Shaping a minibinder against an acyl dehydratase

The target is an acyl dehydratase from Actinomycetes, or possibly one domain of it. Its binding site is mostly helical surface, bordered by strand and loop residues.

Target sequence: MRREFSQIGIGDEIEEQSHRPTQVQLFRYSAVTWNSHRIHYDRPYAEKEGYPDVLVQSHLHGAFLTKLCTDWMGEDGRLVRLALRVRRFAVPGDVLVCRGTVVDKAVVDGEGRVTLRLEEVRSDGEVCAPGEAVVAFPLAET

Starting minibinder, 63 residues: MKVKHVQESPFKDKDQPPIFYLPVGDDIYVAVVKNPKSKEEAIKALKGKTIEEIRKNFYAEKI

Predicted starting complex, target first:
Amino acid sequence: MRREFSQIGIGDEIEEQSHRPTQVQLFRYSAVTWNSHRIHYDRPYAEKEGYPDVLVQSHLHGAFLTKLCTDWMGEDGRLVRLALRVRRFAVPGDVLVCRGTVVDKAVVDGEGRVTLRLEEVRSDGEVCAPGEAVVAFPLAET
Amino acid sequence: MKVKHVQESPFKDKDQPPIFYLPVGDDIYVAVVKNPKSKEEAIKALKGKTIEEIRKNFYAEKI
Repeated sequence: MRREFSQIGIGDEIEEQSHRPTQVQLFRYSAVTWNSHRIHYDRPYAEKEGYPDVLVQSHLHGAFLTKLCTDWMGEDGRLVRLALRVRRFAVPGDVLVCRGTVVDKAVVDGEGRVTLRLEEVRSDGEVCAPGEAVVAFPLAET
Repeated sequence: MKVKHVQESPFKDKDQPPIFYLPVGDDIYVAVVKNPKSKEEAIKALKGKTIEEIRKNFYAEKI
């Protein structure tokens, strides 16, 4: 897939993606990232803390939004910046929908840069993670 | 299929190694590079390699 800077418009919506994290994914993710916090793999501990289940890690939320951007940008895009905050927890079995909107485009330092407003939303409609990304594209010869 | 882009996670946790997101084809992986000399050296260790090559020396999991 190739995406051209000149064809991107402010207000364009990115094709959304959905993810349904599993308990096994969270366990593997904690192990791989050396994240020992019990809230991510110890359900009795998470329930004692007032949560309905173990929690999806911040890094996993970041990975989902990264995938949204890199799938959209195509082969010629480069993800320059990604920022997000986790405002609401998610648990295994939740369906998380990632979506984005083009909110700015500009030529910077000889390349086309696009700013995306990002959201990761639970199936109940609540935003888990608002975010922002900047993607750079080569300029087509004009 | 080789890794073209290496994205460092925006979250920094004390006592954790640097975490990287690796989009590859229709998939994305999370990888950890223990004890890198620098961010640039960690990226060099991942960029241009297949996931199979990366897993020989580093942890990497598909998401």

The starting binder lays its strands across the target's helices, covering Y29, V32 and T33 in one stretch and H59, A63, T66 and K67 in another. It also reaches the target's strand residues L79 and L84. All structures and effects on binding described here come from computational prediction, not from laboratory measurement.

Does the binder mutation E8K favour or disfavour binding to the target? It is predicted to do neither, and the starting design stays. Position 8, in the binder's first strand, has no lasting contact with the target as either glutamate or lysine, which may be why reversing its charge matters so little. Elsewhere, binder Y59 comes to rest on target W34, to no evident benefit.

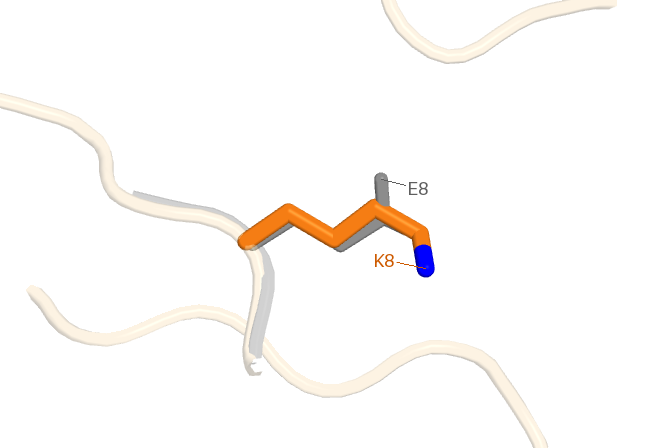
The E8K site, with the old side chain in gray and the new in orange; target residues, blue in close-ups, are too distant to be drawn here. Each close-up shows one of several predicted models, with close polar atoms joined by dashes; some don't hold up in repeat predictions, and the text doesn't count them.

What is the net effect on binding when the starting design is altered to give the Q7R variant? A net loss is predicted, and the mutation is dropped. Binder Q7, also in the first strand, lies against target T66 and L79. With arginine the binder cannot be placed reliably, so perhaps a longer, positively charged side chain fits poorly on this partly nonpolar patch.

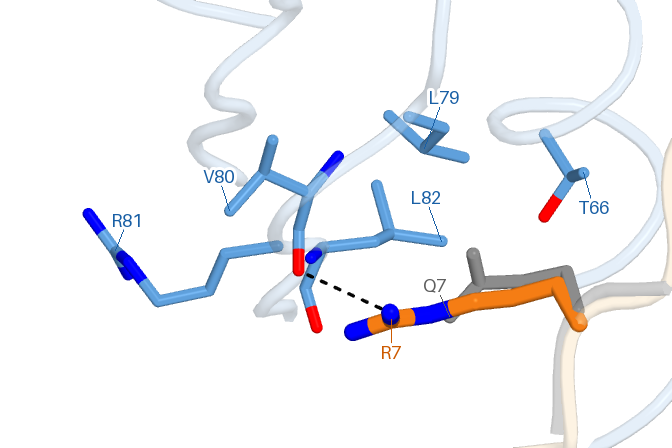
Binder mutation Q7R, shown with target T66, L79, V80, R81 and L82.

How does K4I affect complex formation with the target? Complex formation is predicted to be favoured, and this variant becomes the best design so far. In the first strand, binder K4 only grazes target E75, whereas isoleucine settles against it. Neighbouring binder H5 now meets E75 too and hydrogen-bonds to the backbone of target G74, while binder D13 loses its hydrogen bond to target H59. Isoleucine, branched close to the backbone, suits strands and may steady this one against the target's loop.

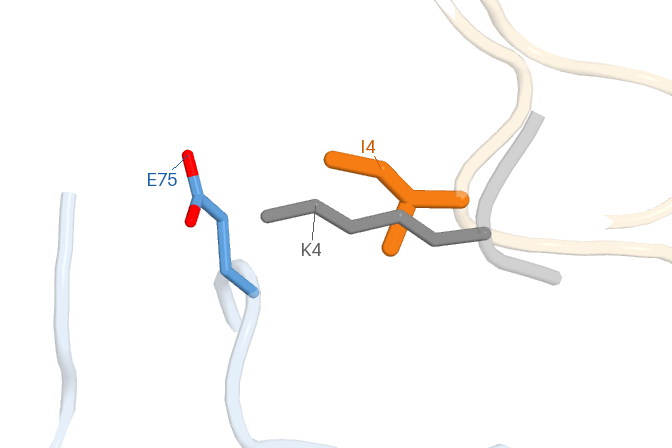
Binder mutation K4I beside target E75.

Which direction does binding move with Q16E? Predicted binding stays flat, so the K4I design stands. Binder Q16, in a loop, brushes target W34 and N35, while glutamate instead leans on target H59 and hydrogen-bonds to it. The cost of drawing a charged group out of water may cancel what that bond offers.

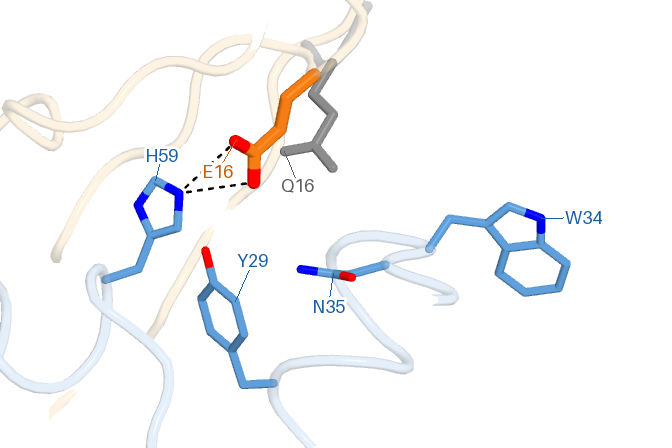
Binder mutation Q16E, with target Y29, W34, N35 and H59.

Do Q16E, F20Y and P23M together favour or disfavour binding? They favour it in the prediction, and all three are carried forward. Binder E16 only skims target T33 and H59, and position 20 has no persistent contact before or after. In the second strand, binder P23 rests on target K67 and T70, and methionine extends that reach to T66. A backbone hydrogen bond appears between binder K62 and target R28, while one between binder G25 and target K67 disappears. Methionine is flexible, nonpolar and better suited to a strand than proline, making it a plausible contributor, but its effect is not isolated.

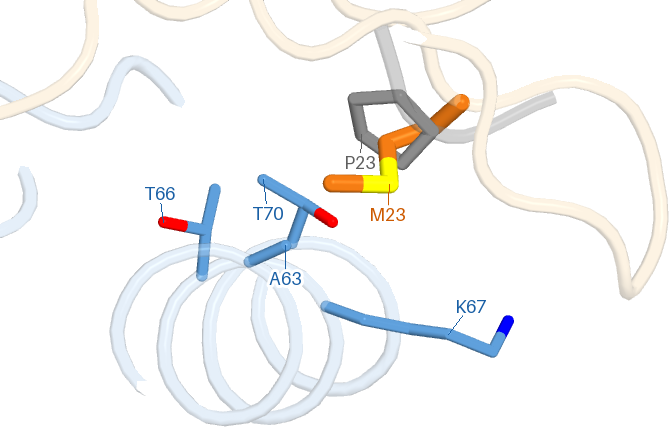
Binder mutation P23M, with target A63, T66, K67 and T70.

What is the net effect of adding F11S, V32K and E61F to the best design so far? A large loss in binding is predicted, and none is kept. Beforehand, binder F11 nestles against target S58, H59 and L84, binder V32 meets target T33, and binder E61 lies on target R28 and V32, forming a salt bridge with R28. The variant has no dependable bound arrangement. Losing the ring, adding a charge at a packed position or removing the salt bridge could each be responsible.

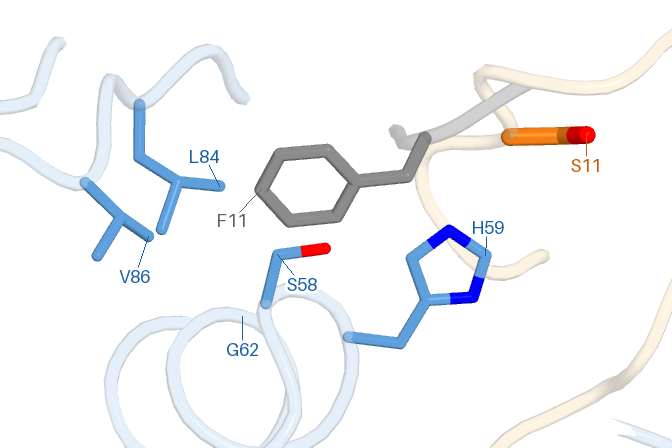
Binder mutation F11S, with target S58, H59, G62, L84 and V86.

What does I28W do to complex formation? Complex formation is predicted to be strongly disfavoured, so isoleucine stays. Binder I28, in the third strand, fits against target A63 and K67. Tryptophan instead contacts target T66, K67 and T70, and the binder shifts. Binder Q7 picks up target T70 and binder F11 picks up target G62 and L82, but binder H5 loses its hold on target T70, M73 and G74. The bulky ring probably levers the binder out of its seat.

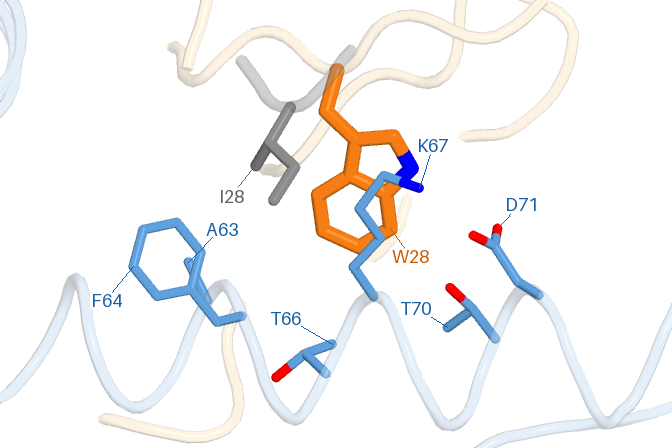
Binder mutation I28W, with target A63, F64, T66, K67, T70 and D71.

Which way does binding move with Q7R, P10I and Y21E? Sharply downward, by prediction, and the variant is discarded. In the best design so far, binder Q7 touches target T66 and L79, and binder P10 touches target L82. Binder Y21, in the second strand, spreads over target H59, G62, A63 and T66 and hydrogen-bonds to the H59 backbone. The variant's placement is too uncertain to show new contacts. Q7R was already unfavourable alone, and the larger loss suggests further harm from one or both of its companions.

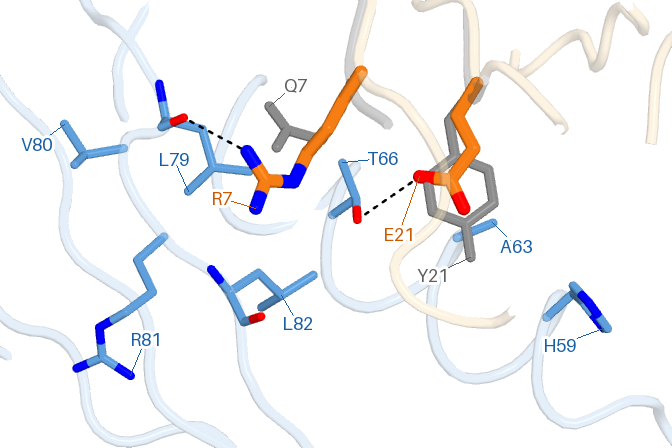
Binder mutations Y21E and Q7R, with target residues including H59, A63, T66 and L79.

Does Q7N favour or disfavour binding? It favours binding in the model and joins the best design so far. Asparagine sits against target T66 and L79 just as glutamine does, and the backbone hydrogen bond between binder K62 and target R28 is lost. These contacts do not explain the gain, though a preference for a compact side chain here would also fit the arginine result.

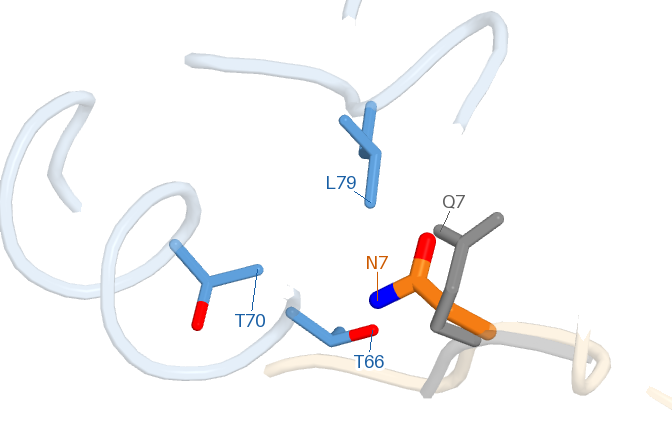
Binder mutation Q7N, with target T66, T70 and L79.

What is the net effect of Y21V, A60Y and I63K? A large net loss in binding is computed, and all three are set aside. Binder Y21 by now hydrogen-bonds to the backbones of target H59 and A63. Binder A60 lightly touches target V32, and the binder's terminal I63 lies on target Y29 and L60. No trustworthy placement emerges for the variant. Valine lacks tyrosine's reach and hydroxyl, tyrosine may crowd position 60, and lysine is a poor match for a nonpolar patch, but these effects cannot be separated.

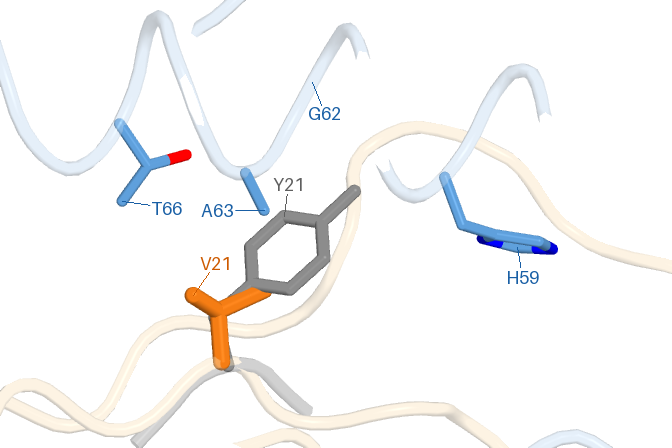
Binder mutation Y21V, with target H59, G62, A63 and T66.

How does complex formation respond to K62E? It is predicted to be disfavoured, and lysine is retained. Either side chain at this position in the binder's fourth strand makes only glancing contact with target R28. Glutamate might be expected to attract that arginine, yet no salt bridge appears, and the contacts leave the loss unexplained.

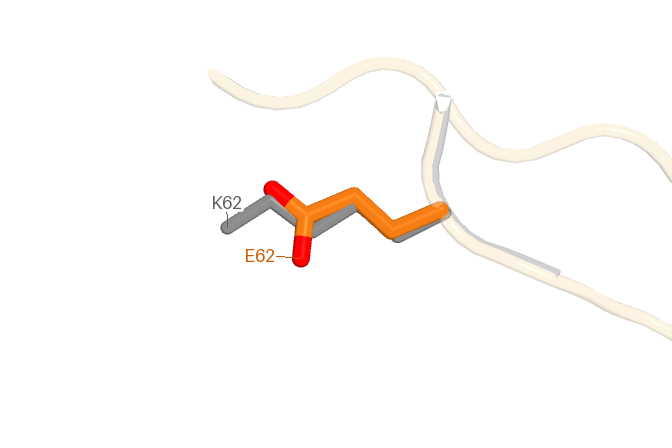
Binder mutation K62E, with no target residue near enough to draw.

In which direction does V30E move binding? Predicted binding falls steeply, so valine stays. Binder V30, in the third strand, presses against target Y29 and V32, whereas the glutamate variant cannot be positioned with confidence. The likely reason is the cost of burying a charge against aromatic and aliphatic side chains.

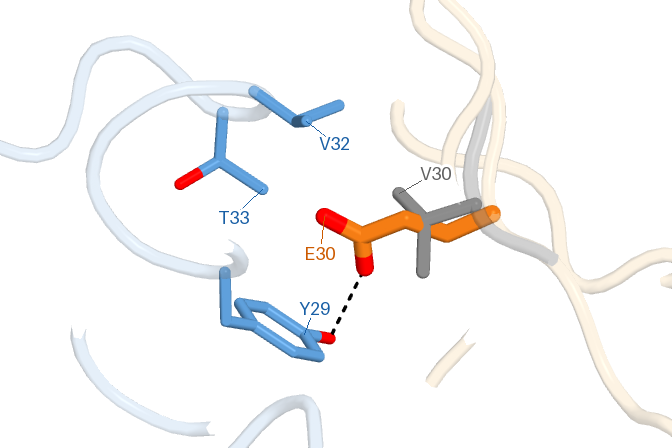
Binder mutation V30E, with target Y29, V32 and T33.

Is binding favoured or disfavoured by H5S? Neither, according to the prediction, and histidine remains. Binder H5 contacts target T70, M73 and E75 and hydrogen-bonds to the G74 backbone, while serine merely brushes T70. Those interactions look substantial but apparently add little net stability, perhaps because water can replace them at the edge of the site.

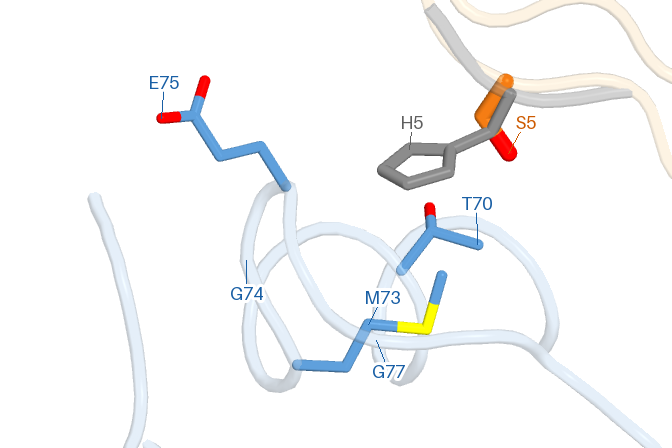
Binder mutation H5S, with target T70, M73, G74, E75 and G77.

What is the net effect of F11S on its own? A large loss in binding is predicted, and phenylalanine is kept. From its loop, binder F11 reaches target S58, H59 and L84, but serine holds on to H59 alone. The large nonpolar ring seems to act as an anchor, and its removal could by itself account for the earlier loss alongside V32K and E61F.

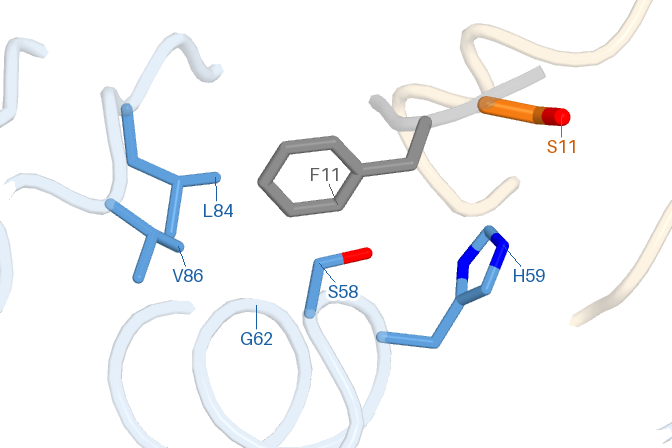
Binder mutation F11S among target S58, H59, G62, L84 and V86.

What happens to complex formation with N7T, Y21Q and I63V? It is predicted to be heavily disfavoured, and the variant is dropped. Binder T7 keeps the contacts with target T66 and L79. Binder Q21 touches target A63 and hydrogen-bonds to T66, but gives up H59, G62 and tyrosine's bonds to the target backbone. Binder V63 keeps target Y29, loses L60 and gains a backbone hydrogen bond to Q25, while binder I28 gains target F64. Thinner packing at binder positions 21 and 63 is a reasonable suspect, though no single mutation can be blamed.

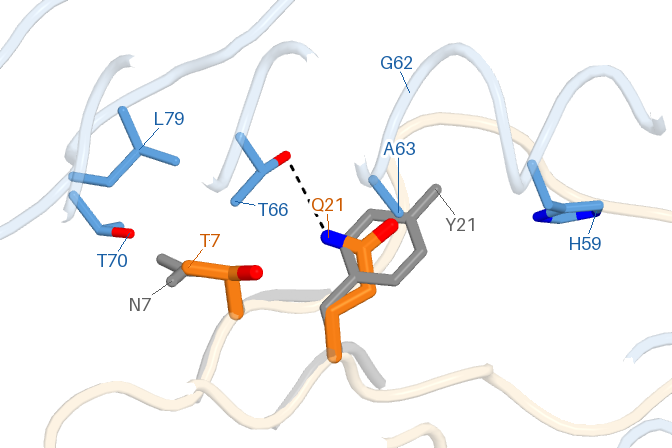
Binder mutations Y21Q and N7T, with target H59, G62, A63, T66, T70 and L79.

Where does binding go with N7E, V32Q and A60Y? Far downward in the model, so none is adopted. Binder E7 adds target T70 to T66 and L79. Binder position 32 leaves target T33 and only grazes target V32, and binder position 60 loses its faint contact with that same valine. Binder H5 also lets go of target G74 and E75, although H5S suggests this alone costs little. The new charge at position 7 or the lost packing at 32 may matter more.

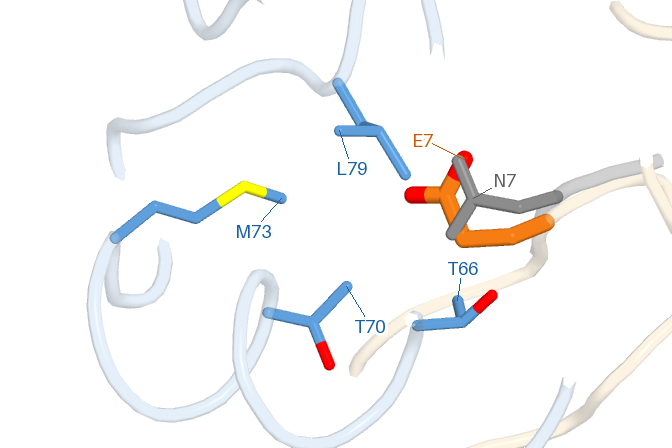
Binder mutation N7E, with target T66, T70, M73 and L79.

Does Y21E alone favour or disfavour binding? It is predicted to disfavour binding greatly, and tyrosine stays. Like glutamine, glutamate touches target A63 and hydrogen-bonds to T66, but no longer covers H59 and G62. Binder S9 also loses its hydrogen bond to target H59, and binder I19 its contact with that histidine. The small target residues G62 and A63 probably leave a shallow surface suited to a flat ring, which fits the large loss in every variant lacking Y21.

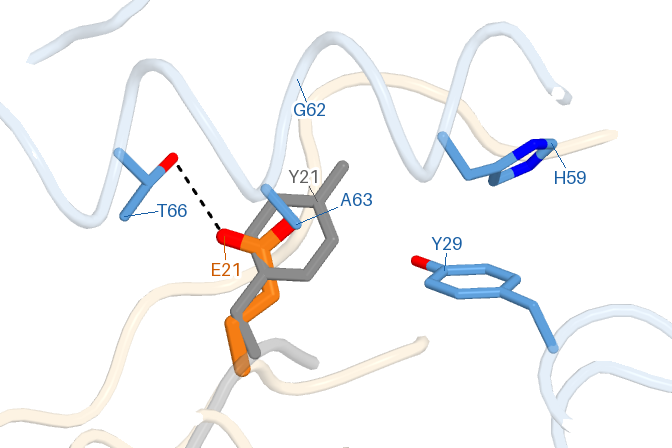
Binder mutation Y21E, with target Y29, H59, G62, A63 and T66.

The best design overall carries K4I, Q7N, Q16E, F20Y and P23M. It is predicted to bind far better than the starting design, and its interface is modelled with confidence.

Final sequence: MKVIHVNESPFKDKDEPPIYYLMVGDDIYVAVVKNPKSKEEAIKALKGKTIEEIRKNFYAEKI

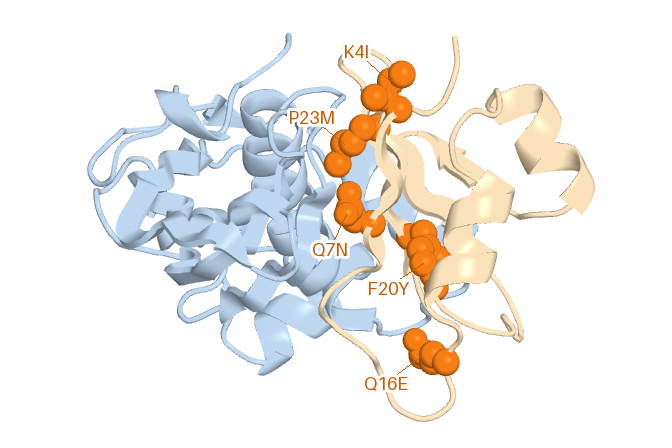
The whole final complex, with the target in pale blue, the binder in pale orange and side chains that differ from the start as orange spheres.

The predictions favour a binder with aromatic anchors around target H59: F11 reaching to target L84, and Y21 lying over target G62 and A63 while hydrogen-bonding to the helix backbone. Beside them they favour modest nonpolar side chains, with binder I28 on target A63 and K67 and binder V30 on target Y29 and V32. Binder V32, E61 and I63 extend the interface, but were changed only in combinations, so their individual worth is uncertain.

Predicted gains come with isoleucine at binder position 4, against target E75, and a compact asparagine at 7, against target T66 and L79. Methionine at 23 is favoured as part of a set with E16 and Y20. The changes to avoid in the binder are removing either aromatic anchor, placing tryptophan at 28 or arginine at 7, and introducing glutamate at 30 or 62.